# Side-chain substitutions in a minibinder against a CheW-like protein

The target was a CheW-like domain-containing protein from Deferribacter, and the sequence used may represent a single domain of it. Its site consisted mainly of strands and combined hydrophobic side chains with several acidic ones.

Target sequence: MKALMFKVADVLFLVDLKDLLHVSLYEEYDPKEDIKILDLSNFLEGTVNKKYILFITDDKKYVGVISDEIYDILEYNEYKSFEKDERKLNFLKGVVDYNNSLLYLIDAEKLIEVAYEKDHVN

Starting binder sequence: MVSKALIKMIEAFQKFLKKVEKGKVDKVDSELNDELKKLLKEVKPGKPTMKQKREYFLAFLDFYLKNR

Here is the predicted structure of the unmutated complex.
């Protein structure tokens, strides 16, 4: 599976390329557009430098995710599931161990569910 | 590790979108690598839809992956 590695605060994430619409520079984003934007630092400790927006889809809806840094596209074969740890973010599939780093794999369906549920529950 | 080539591809994609939005498709055709132009298939002038942005981005991404 090919995925894009990116950083939010001090946490490294993966998003599968099949779930990635495109990437935009944050400075080029028009805040007047009616697009759901999610700042993952609300679920993390730390600050976001807001360099990029990754647009992620479940093929029905989409959400923009603010990112500090984008690294590269890597290939992974397997991941360790998160179903056992309720303290982990509920929009993750699991974790990939890559070169002694933990990369948190995005579940696009759940990420979008969180983004739209938070807006309604608010 | 940050990939400078990937970042340059993302920046090139943003510049491409701006020109398409401004209707400057002819200038885009003259500035793009021939392999990338083949991957892009059809580029329509005007503000692209999210589906069109995805298709264009996949072309830039495929070009990056083949040439990195």
């Amino acid at each position: 599976m090919k995925a894009l590695m990116f950083k939010v605060a001090d946490v490294l994430f993966l998003v599968d390329l099949k779930d990635l619409l495109h990437v935009s520079l944050y400075e080029e984003y028009d805040p007047k557009e009616d697009i759901k934007i999610l700042d993952l630092s609300n679920f993390l400790e730390g600050t976001v430098n807001k360099k990029y927006i990754l647009f992620i889809t479940d093929d029905k809806k989409y959400v923009g995710v603010i990112s500090d840094e984008i690294y590269d596209i890597l290939e992974y074969n397997e991941y360790k599931s998160f179903e056992k740890d309720e303290r982990k973010l509920n929009f993750l599939k699991g974790v990939v161990d890559y070169n002694n780093s933990l990369l948190y794999l995005i579940d696009a369906e759940k990420l979008i569910e969180v983004a739209y549920e938070k807006d309604h529950v608010n | 590790m940050v990939s400078k080539a990937l970042i340059k591809m993302i920046e090139a994609f943003q510049k491409f979108l701006k020109k398409v939005e401004k209707g400057k498709v002819d200038k885009v055709d003259s500035e793009l690598n021939d392999e990338l132009k083949k991957l892009l298939k059809e580029v329509k002038p005007g503000k692209p839809t999210m589906k069109q942005k995805r298709e264009y981005f996949l072309a830039f991404l495929d070009f990056y992956l083949k040439n990195r």

The 68-residue minibinder engaged the site chiefly through helices 1 and 3. Helix 1 lay against target residues including Val23, Tyr52 and Ile70, while helix 3 covered target Leu17, Leu20, Leu21 and Ile73. All structures and binding outcomes described here were computed, and none was measured.

Each candidate was made from the best design so far, called the parent, and compared with it. Substitutions were carried forward only where stated.

## 1. R68H

R68H, at the binder's C-terminus, was predicted to impair binding severely. Arg68 had formed a salt bridge with target Asp72 and a hydrogen bond to the backbone of target Ile73, whereas histidine made no lasting contact. Being shorter and mostly uncharged, it probably lacked both the reach and the charge to secure this end of the chain.

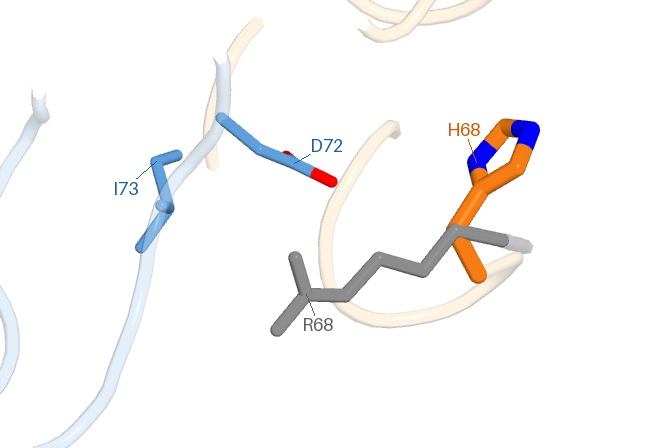
R68H beside target Asp72 and Ile73, with the old side chain in gray, the new one in orange and target residues in blue. Dashes in these pictures mark polar contacts in a single prediction; the text follows the consensus of the predictions, so the two can differ.

## 2. K53R

With K53R in helix 3, predicted affinity fell. Lysine and arginine both rested against target His22, and both carry a positive charge, so the contacts did not explain the decline.

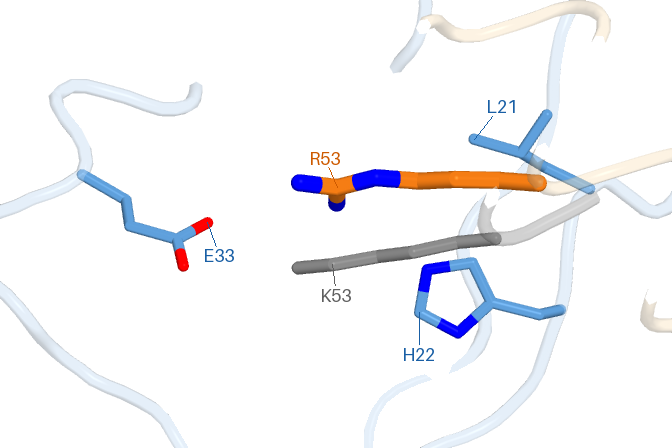
K53R with target Leu21, His22 and Glu33.

## 3. V2Y, I7M and K47N

Together, V2Y, I7M and K47N were predicted to weaken binding greatly. In the binder's N-terminal loop, Val2 had packed against target Glu69 and Tyr71, but tyrosine only grazed Tyr71. Neighbouring binder Ser3 also lost its backbone hydrogen bond to that residue. In helix 1, position 7 shifted from target Tyr52 to Ile70, and loop position 47 gave up a marginal contact with target Glu33. Disrupted backbone pairing was a plausible cause, although no substitution was tested alone.

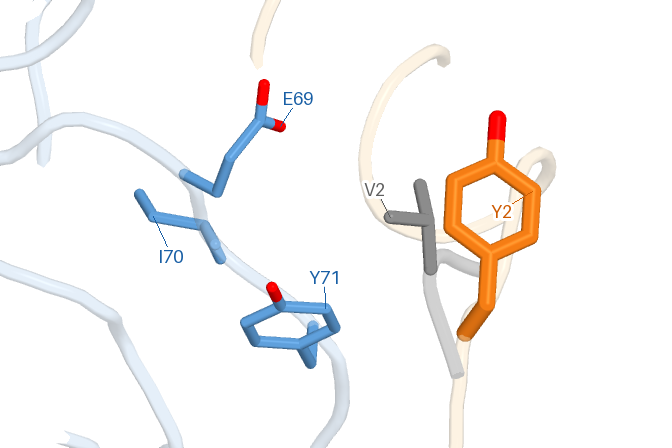
V2Y with target Glu69, Ile70 and Tyr71.

## 4. M50W, L65F and R68E

This candidate combined M50W and L65F in helix 3 with terminal R68E, and predicted affinity fell sharply. In the parent, Met50 lay against target Leu21 and Tyr62, Leu65 against target Ile73, and Arg68 paired with target Asp72. The new complex could not be modelled reliably. Crowding by the larger rings or repulsion from Asp72 may have contributed, but the effects could not be separated.

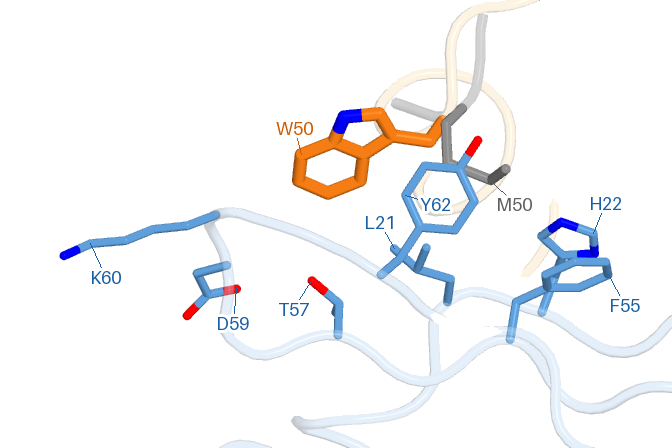
M50W with nearby target residues, including Leu21, His22, Phe55 and Tyr62.

## 5. R54E

The charge reversal R54E in helix 3 was predicted to be harmful. Glutamate kept the packing against target Leu21 but lost arginine's hydrogen bond to the target Lys18 backbone and its salt bridge with target Asp59. The likely problem was that it brought a negative charge toward Asp59 while offering no replacement bond.

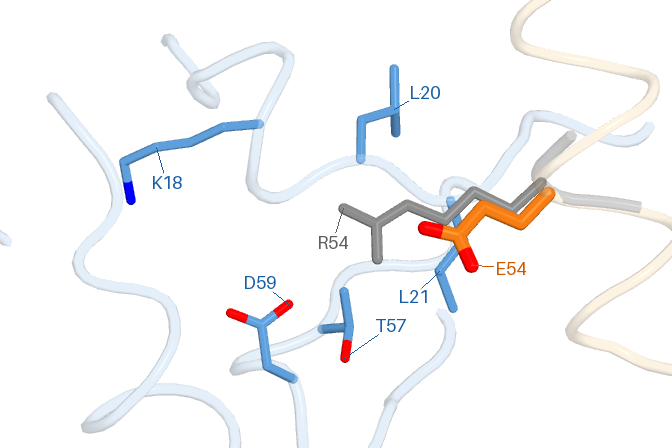
R54E with target Lys18, Leu21 and Asp59.

## 6. I10M

I10M in helix 1 was predicted to weaken binding substantially. Ile10 had touched both Val23 and Ile70 of the target. Methionine retained only Val23, and binder Phe57 lost its own contact with that residue. Hydrophobicity alone therefore seemed insufficient, and the branched shape of isoleucine may have supported the packing of both helices.

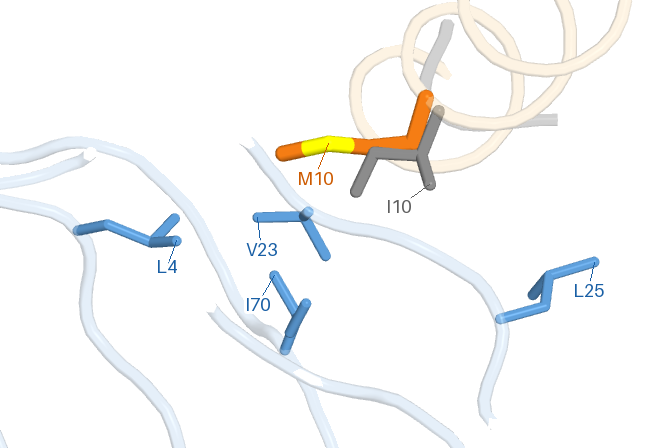
I10M with target Leu4, Val23, Leu25 and Ile70.

## 7. L6H

After L6H in helix 1, predicted affinity fell steeply. Leu6 had rested against target Asp72, but the histidine variant could not be placed on the target with confidence. A polar ring may fit poorly in the space leucine filled, although no dependable contacts were available to confirm this.

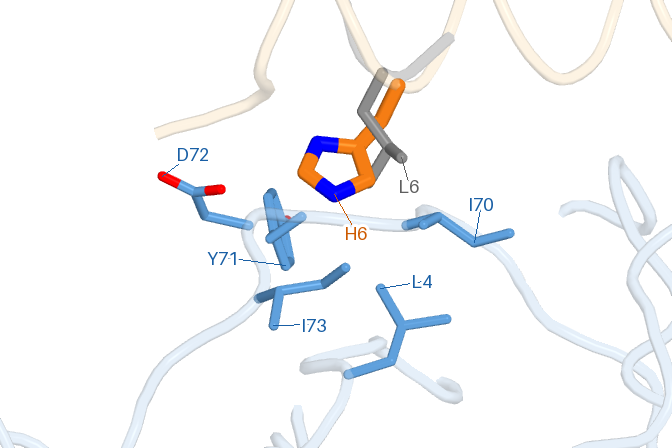
L6H with target Leu4 and residues Ile70 to Ile73.

## 8. V2A, Q14D and K18R

The combination of V2A, Q14D and K18R was predicted to impair binding. Alanine only brushed the target strand where valine had packed. In helix 1, Asp14 lost glutamine's hydrogen bond to target Ser24, while Arg18 preserved the salt bridge with target Glu28. Binder Glu21 also came close to the like-charged target Glu33. Looser packing and repulsion could both have mattered, and no single substitution could be blamed.

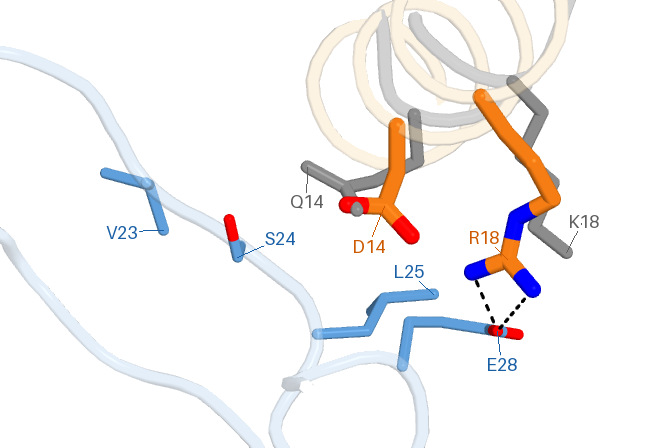
Q14D and K18R with target Ser24, Leu25 and Glu28.

## 9. M1T, I10L and F13R

M1T at the N-terminus, with I10L and F13R in helix 1, was predicted to be very harmful. Met1 had touched the target only lightly, whereas Ile10 packed against target Val23 and Ile70, and Phe13 against target His22. No trustworthy bound arrangement emerged for this candidate. Altered branching at position 10 and a charge replacing the aromatic ring at position 13 were both possible causes.

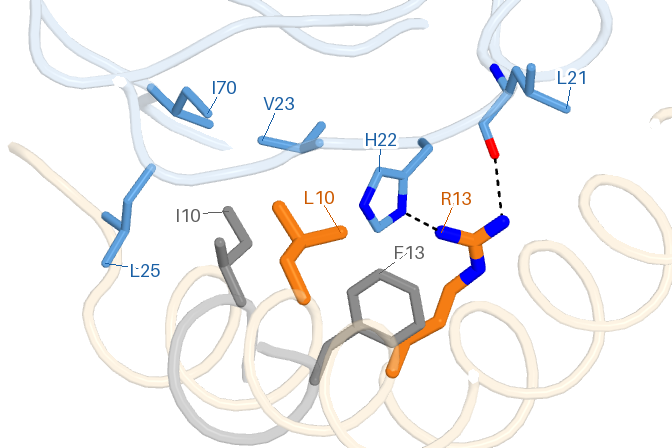
F13R and I10L with target His22, Val23 and Ile70.

## 10. K66E

K66E in helix 3 was predicted to be harmless but offered no advantage, and it was not retained. Neither side chain made a persistent contact with the target, which probably explained why reversing the charge mattered so little.

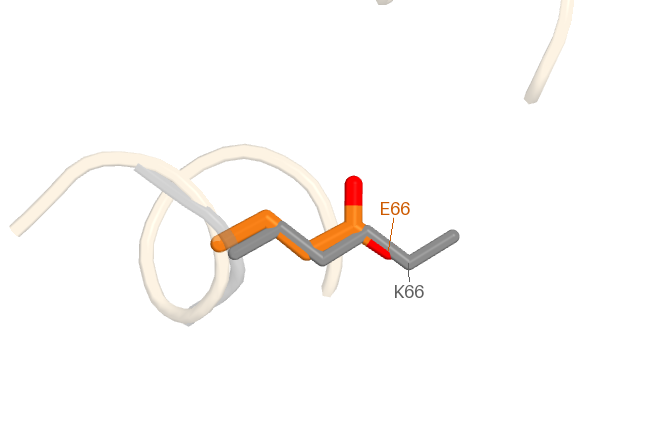
K66E, with no target residue near enough to be drawn.

## 11. F13W, K53R and F57Q

When F13W in helix 1 was combined with K53R and F57Q in helix 3, predicted affinity fell markedly. The original residues had converged on target His22, and Phe57 also covered target Leu20 and Val23. The candidate's position on the target was too uncertain to assign contacts. K53R alone had already been unfavorable in this parent, and a bulkier residue 13 or a polar residue 57 may have added to the cost.

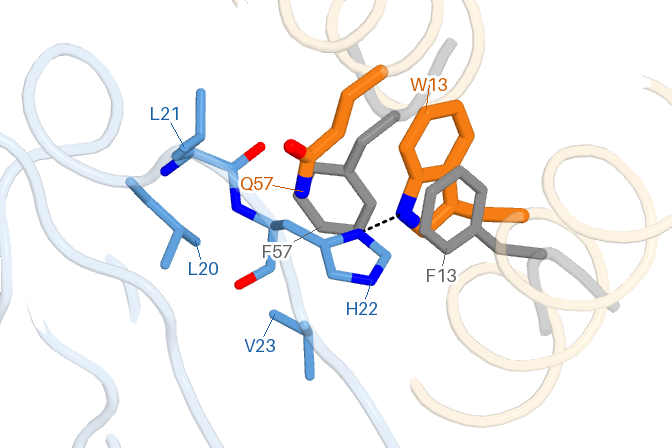
F57Q and F13W with target Leu20, Leu21, His22 and Val23.

## 12. R54S

R54S in helix 3 was predicted to improve binding, and this candidate became the parent. Serine gave up arginine's bonds to target Lys18 and Asp59, but it stayed against target Leu21 and formed a hydrogen bond to that residue's backbone. Binder Met50 also gained contact with target Phe55.

Glutamate had lost the same bonds with the opposite outcome, so their loss alone did not decide the result. A small hydroxyl side chain may have let the helix settle more snugly against the target strand.

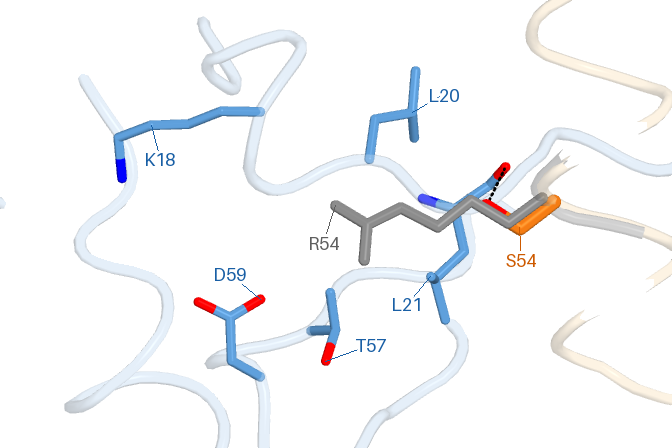
R54S with target Lys18, Leu21 and Asp59.

## 13. I7Y

In the new parent, I7Y was predicted to weaken binding. Ile7 in helix 1 now touched both Tyr52 and Ile70 of the target, and tyrosine kept only the Tyr52 contact. Its long, flat side chain apparently fitted between them less well than a compact aliphatic one.

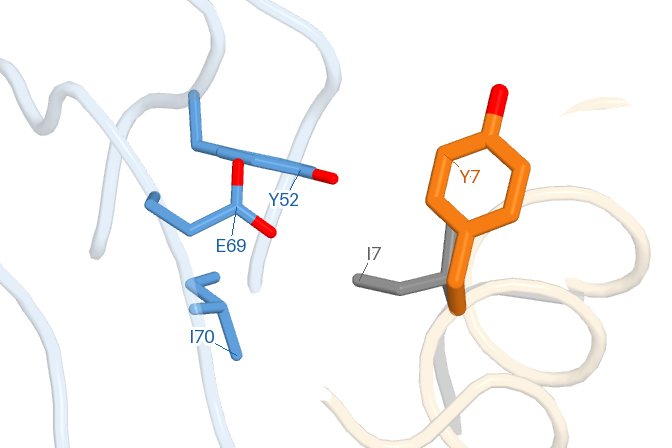
I7Y with target Tyr52, Glu69 and Ile70.

## 14. K53R

K53R, repeated in the Ser54 parent, left predicted affinity essentially unchanged and was not kept. Arginine maintained the contact with target His22 and added a salt bridge to target Glu33, against which binder Lys47 also packed. These additions brought no clear benefit. The contrast with candidate 2 suggested that the effect of this substitution depended on the neighbouring residue at position 54.

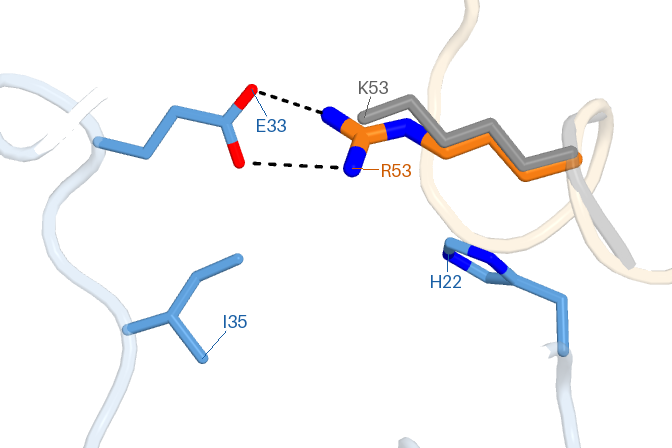
K53R with target His22, Glu33 and Ile35.

## 15. M50S

M50S in helix 3 was predicted to impair binding heavily. Methionine had spanned target Leu21, Phe55 and Tyr62, whereas serine reached only Tyr62. A new hydrogen bond to that tyrosine apparently could not compensate for leaving the rest of the hydrophobic patch uncovered.

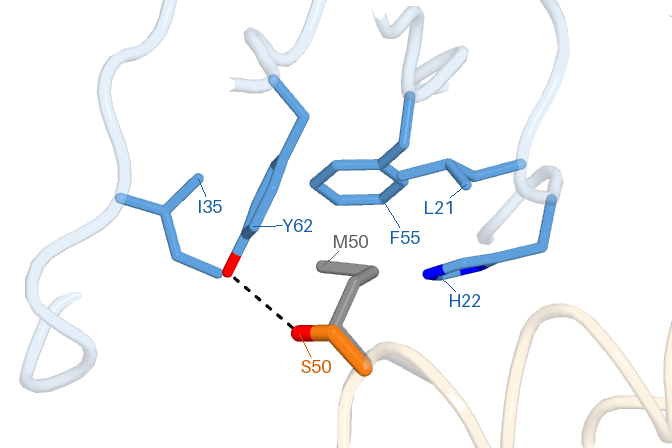
M50S with target Leu21, Phe55 and Tyr62.

## 16. Q14D

On its own, Q14D in helix 1 was predicted to be roughly neutral, and the parent stayed in place. In this parent, Gln14 formed a hydrogen bond to the backbone of target Leu25. Aspartate lost that bond and placed its charge near target Glu28, yet still packed against both residues. The position thus seemed tolerant, perhaps because solvent softened the repulsion.

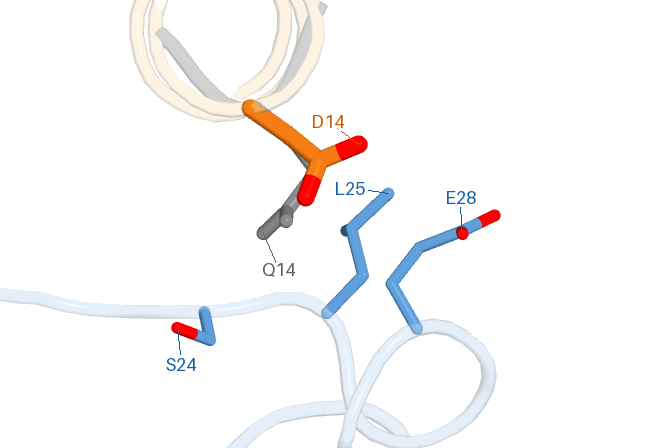
Q14D with target Ser24, Leu25 and Glu28.

## 17. Q14D, V25F and L58H

Q14D, V25F and L58H together were predicted to strengthen binding, and all three were carried forward. In helix 3, His58 formed a hydrogen bond to the backbone of target Leu20, where leucine had made no stable contact. Binder Asp14 again sat near target Glu28, loop position 25 had no consistent contact before or after, and binder Lys47 lost a salt bridge with target Glu33.

Because Q14D alone had been neutral, the His58 bond was the most visible explanation. However, L58H was never isolated, and an indirect contribution from V25F or from the combination remained possible.

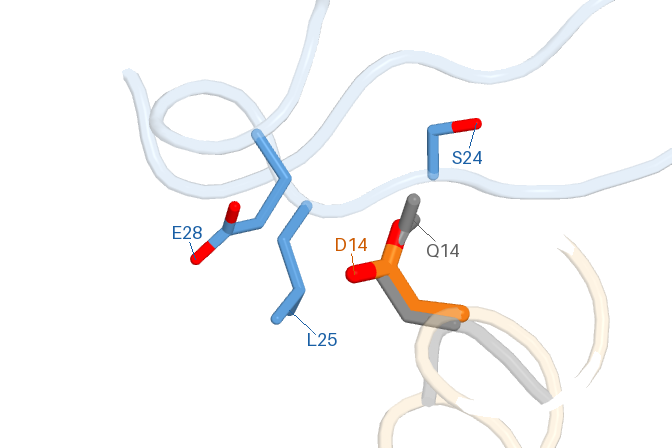
Q14D in candidate 17, with target Ser24, Leu25 and Glu28.

## 18. F13Y

F13Y in helix 1 made little difference to predicted affinity and was not adopted. Tyrosine preserved the packing against target His22 and added a hydrogen bond to it, and binder Met50 gained contact with the same residue. Meanwhile, binder Ile7, Glu11 and Asp14 lost their packing against target Tyr52, Leu25 and Glu28, respectively. The gains and losses may have cancelled.

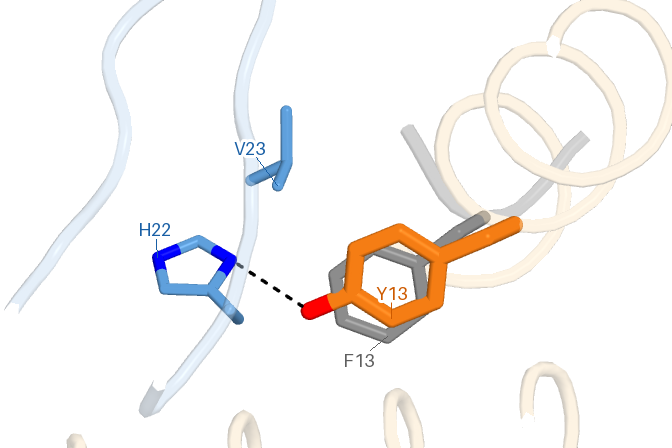
F13Y with target His22 and Val23.

## Final design and target preferences

Candidate 17 was the best design overall. It carried Q14D, V25F, R54S and L58H and was predicted to bind far more strongly than the starting design, with a confidently modelled interface.

Final binder sequence: MVSKALIKMIEAFDKFLKKVEKGKFDKVDSELNDELKKLLKEVKPGKPTMKQKSEYFHAFLDFYLKNR

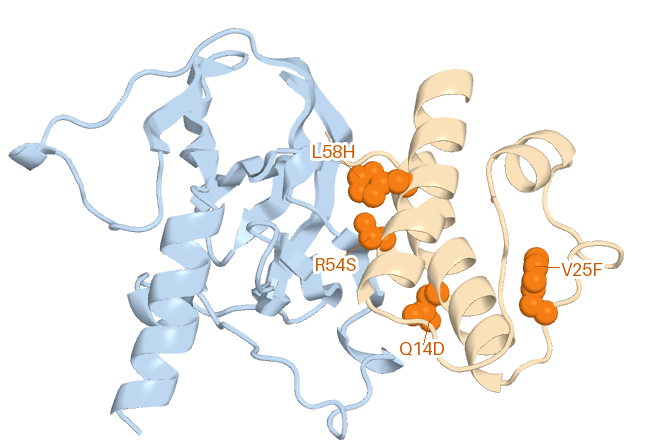
The final complex, with the target in pale blue, the binder in pale orange and side chains that differ from the start as orange spheres.

The predictions favored closely fitted hydrophobic side chains: isoleucine at binder positions 7 and 10, over target Tyr52, Ile70 and Val23, and methionine at position 50, across target Leu21, Phe55 and Tyr62. Either phenylalanine or tyrosine at position 13 suited target His22, and leucine was preferred to histidine at position 6. Binder Val2, Phe57 and Leu65 also supplied packing but were changed only in combinations, while Leu61 and Tyr64 were untested.

Among polar contacts, the favored design made hydrogen bonds to the target backbone through the Ser3 main chain and through Ser54, His58 and Arg68. The evidence was most direct for a small hydroxyl residue at position 54 and for arginine at position 68, which also paired with target Asp72. Binder Lys18 and Lys53 complemented target Glu28 and Glu33, whereas positions 14 and 66 tolerated acidic residues.

The predictions argued against reshaping binder Ile7 or Ile10, replacing Met50 with a small polar residue, placing glutamate at position 54, or giving up the long, positive side chain at position 68. An added hydrogen bond brought no predicted benefit when existing packing was lost along with it.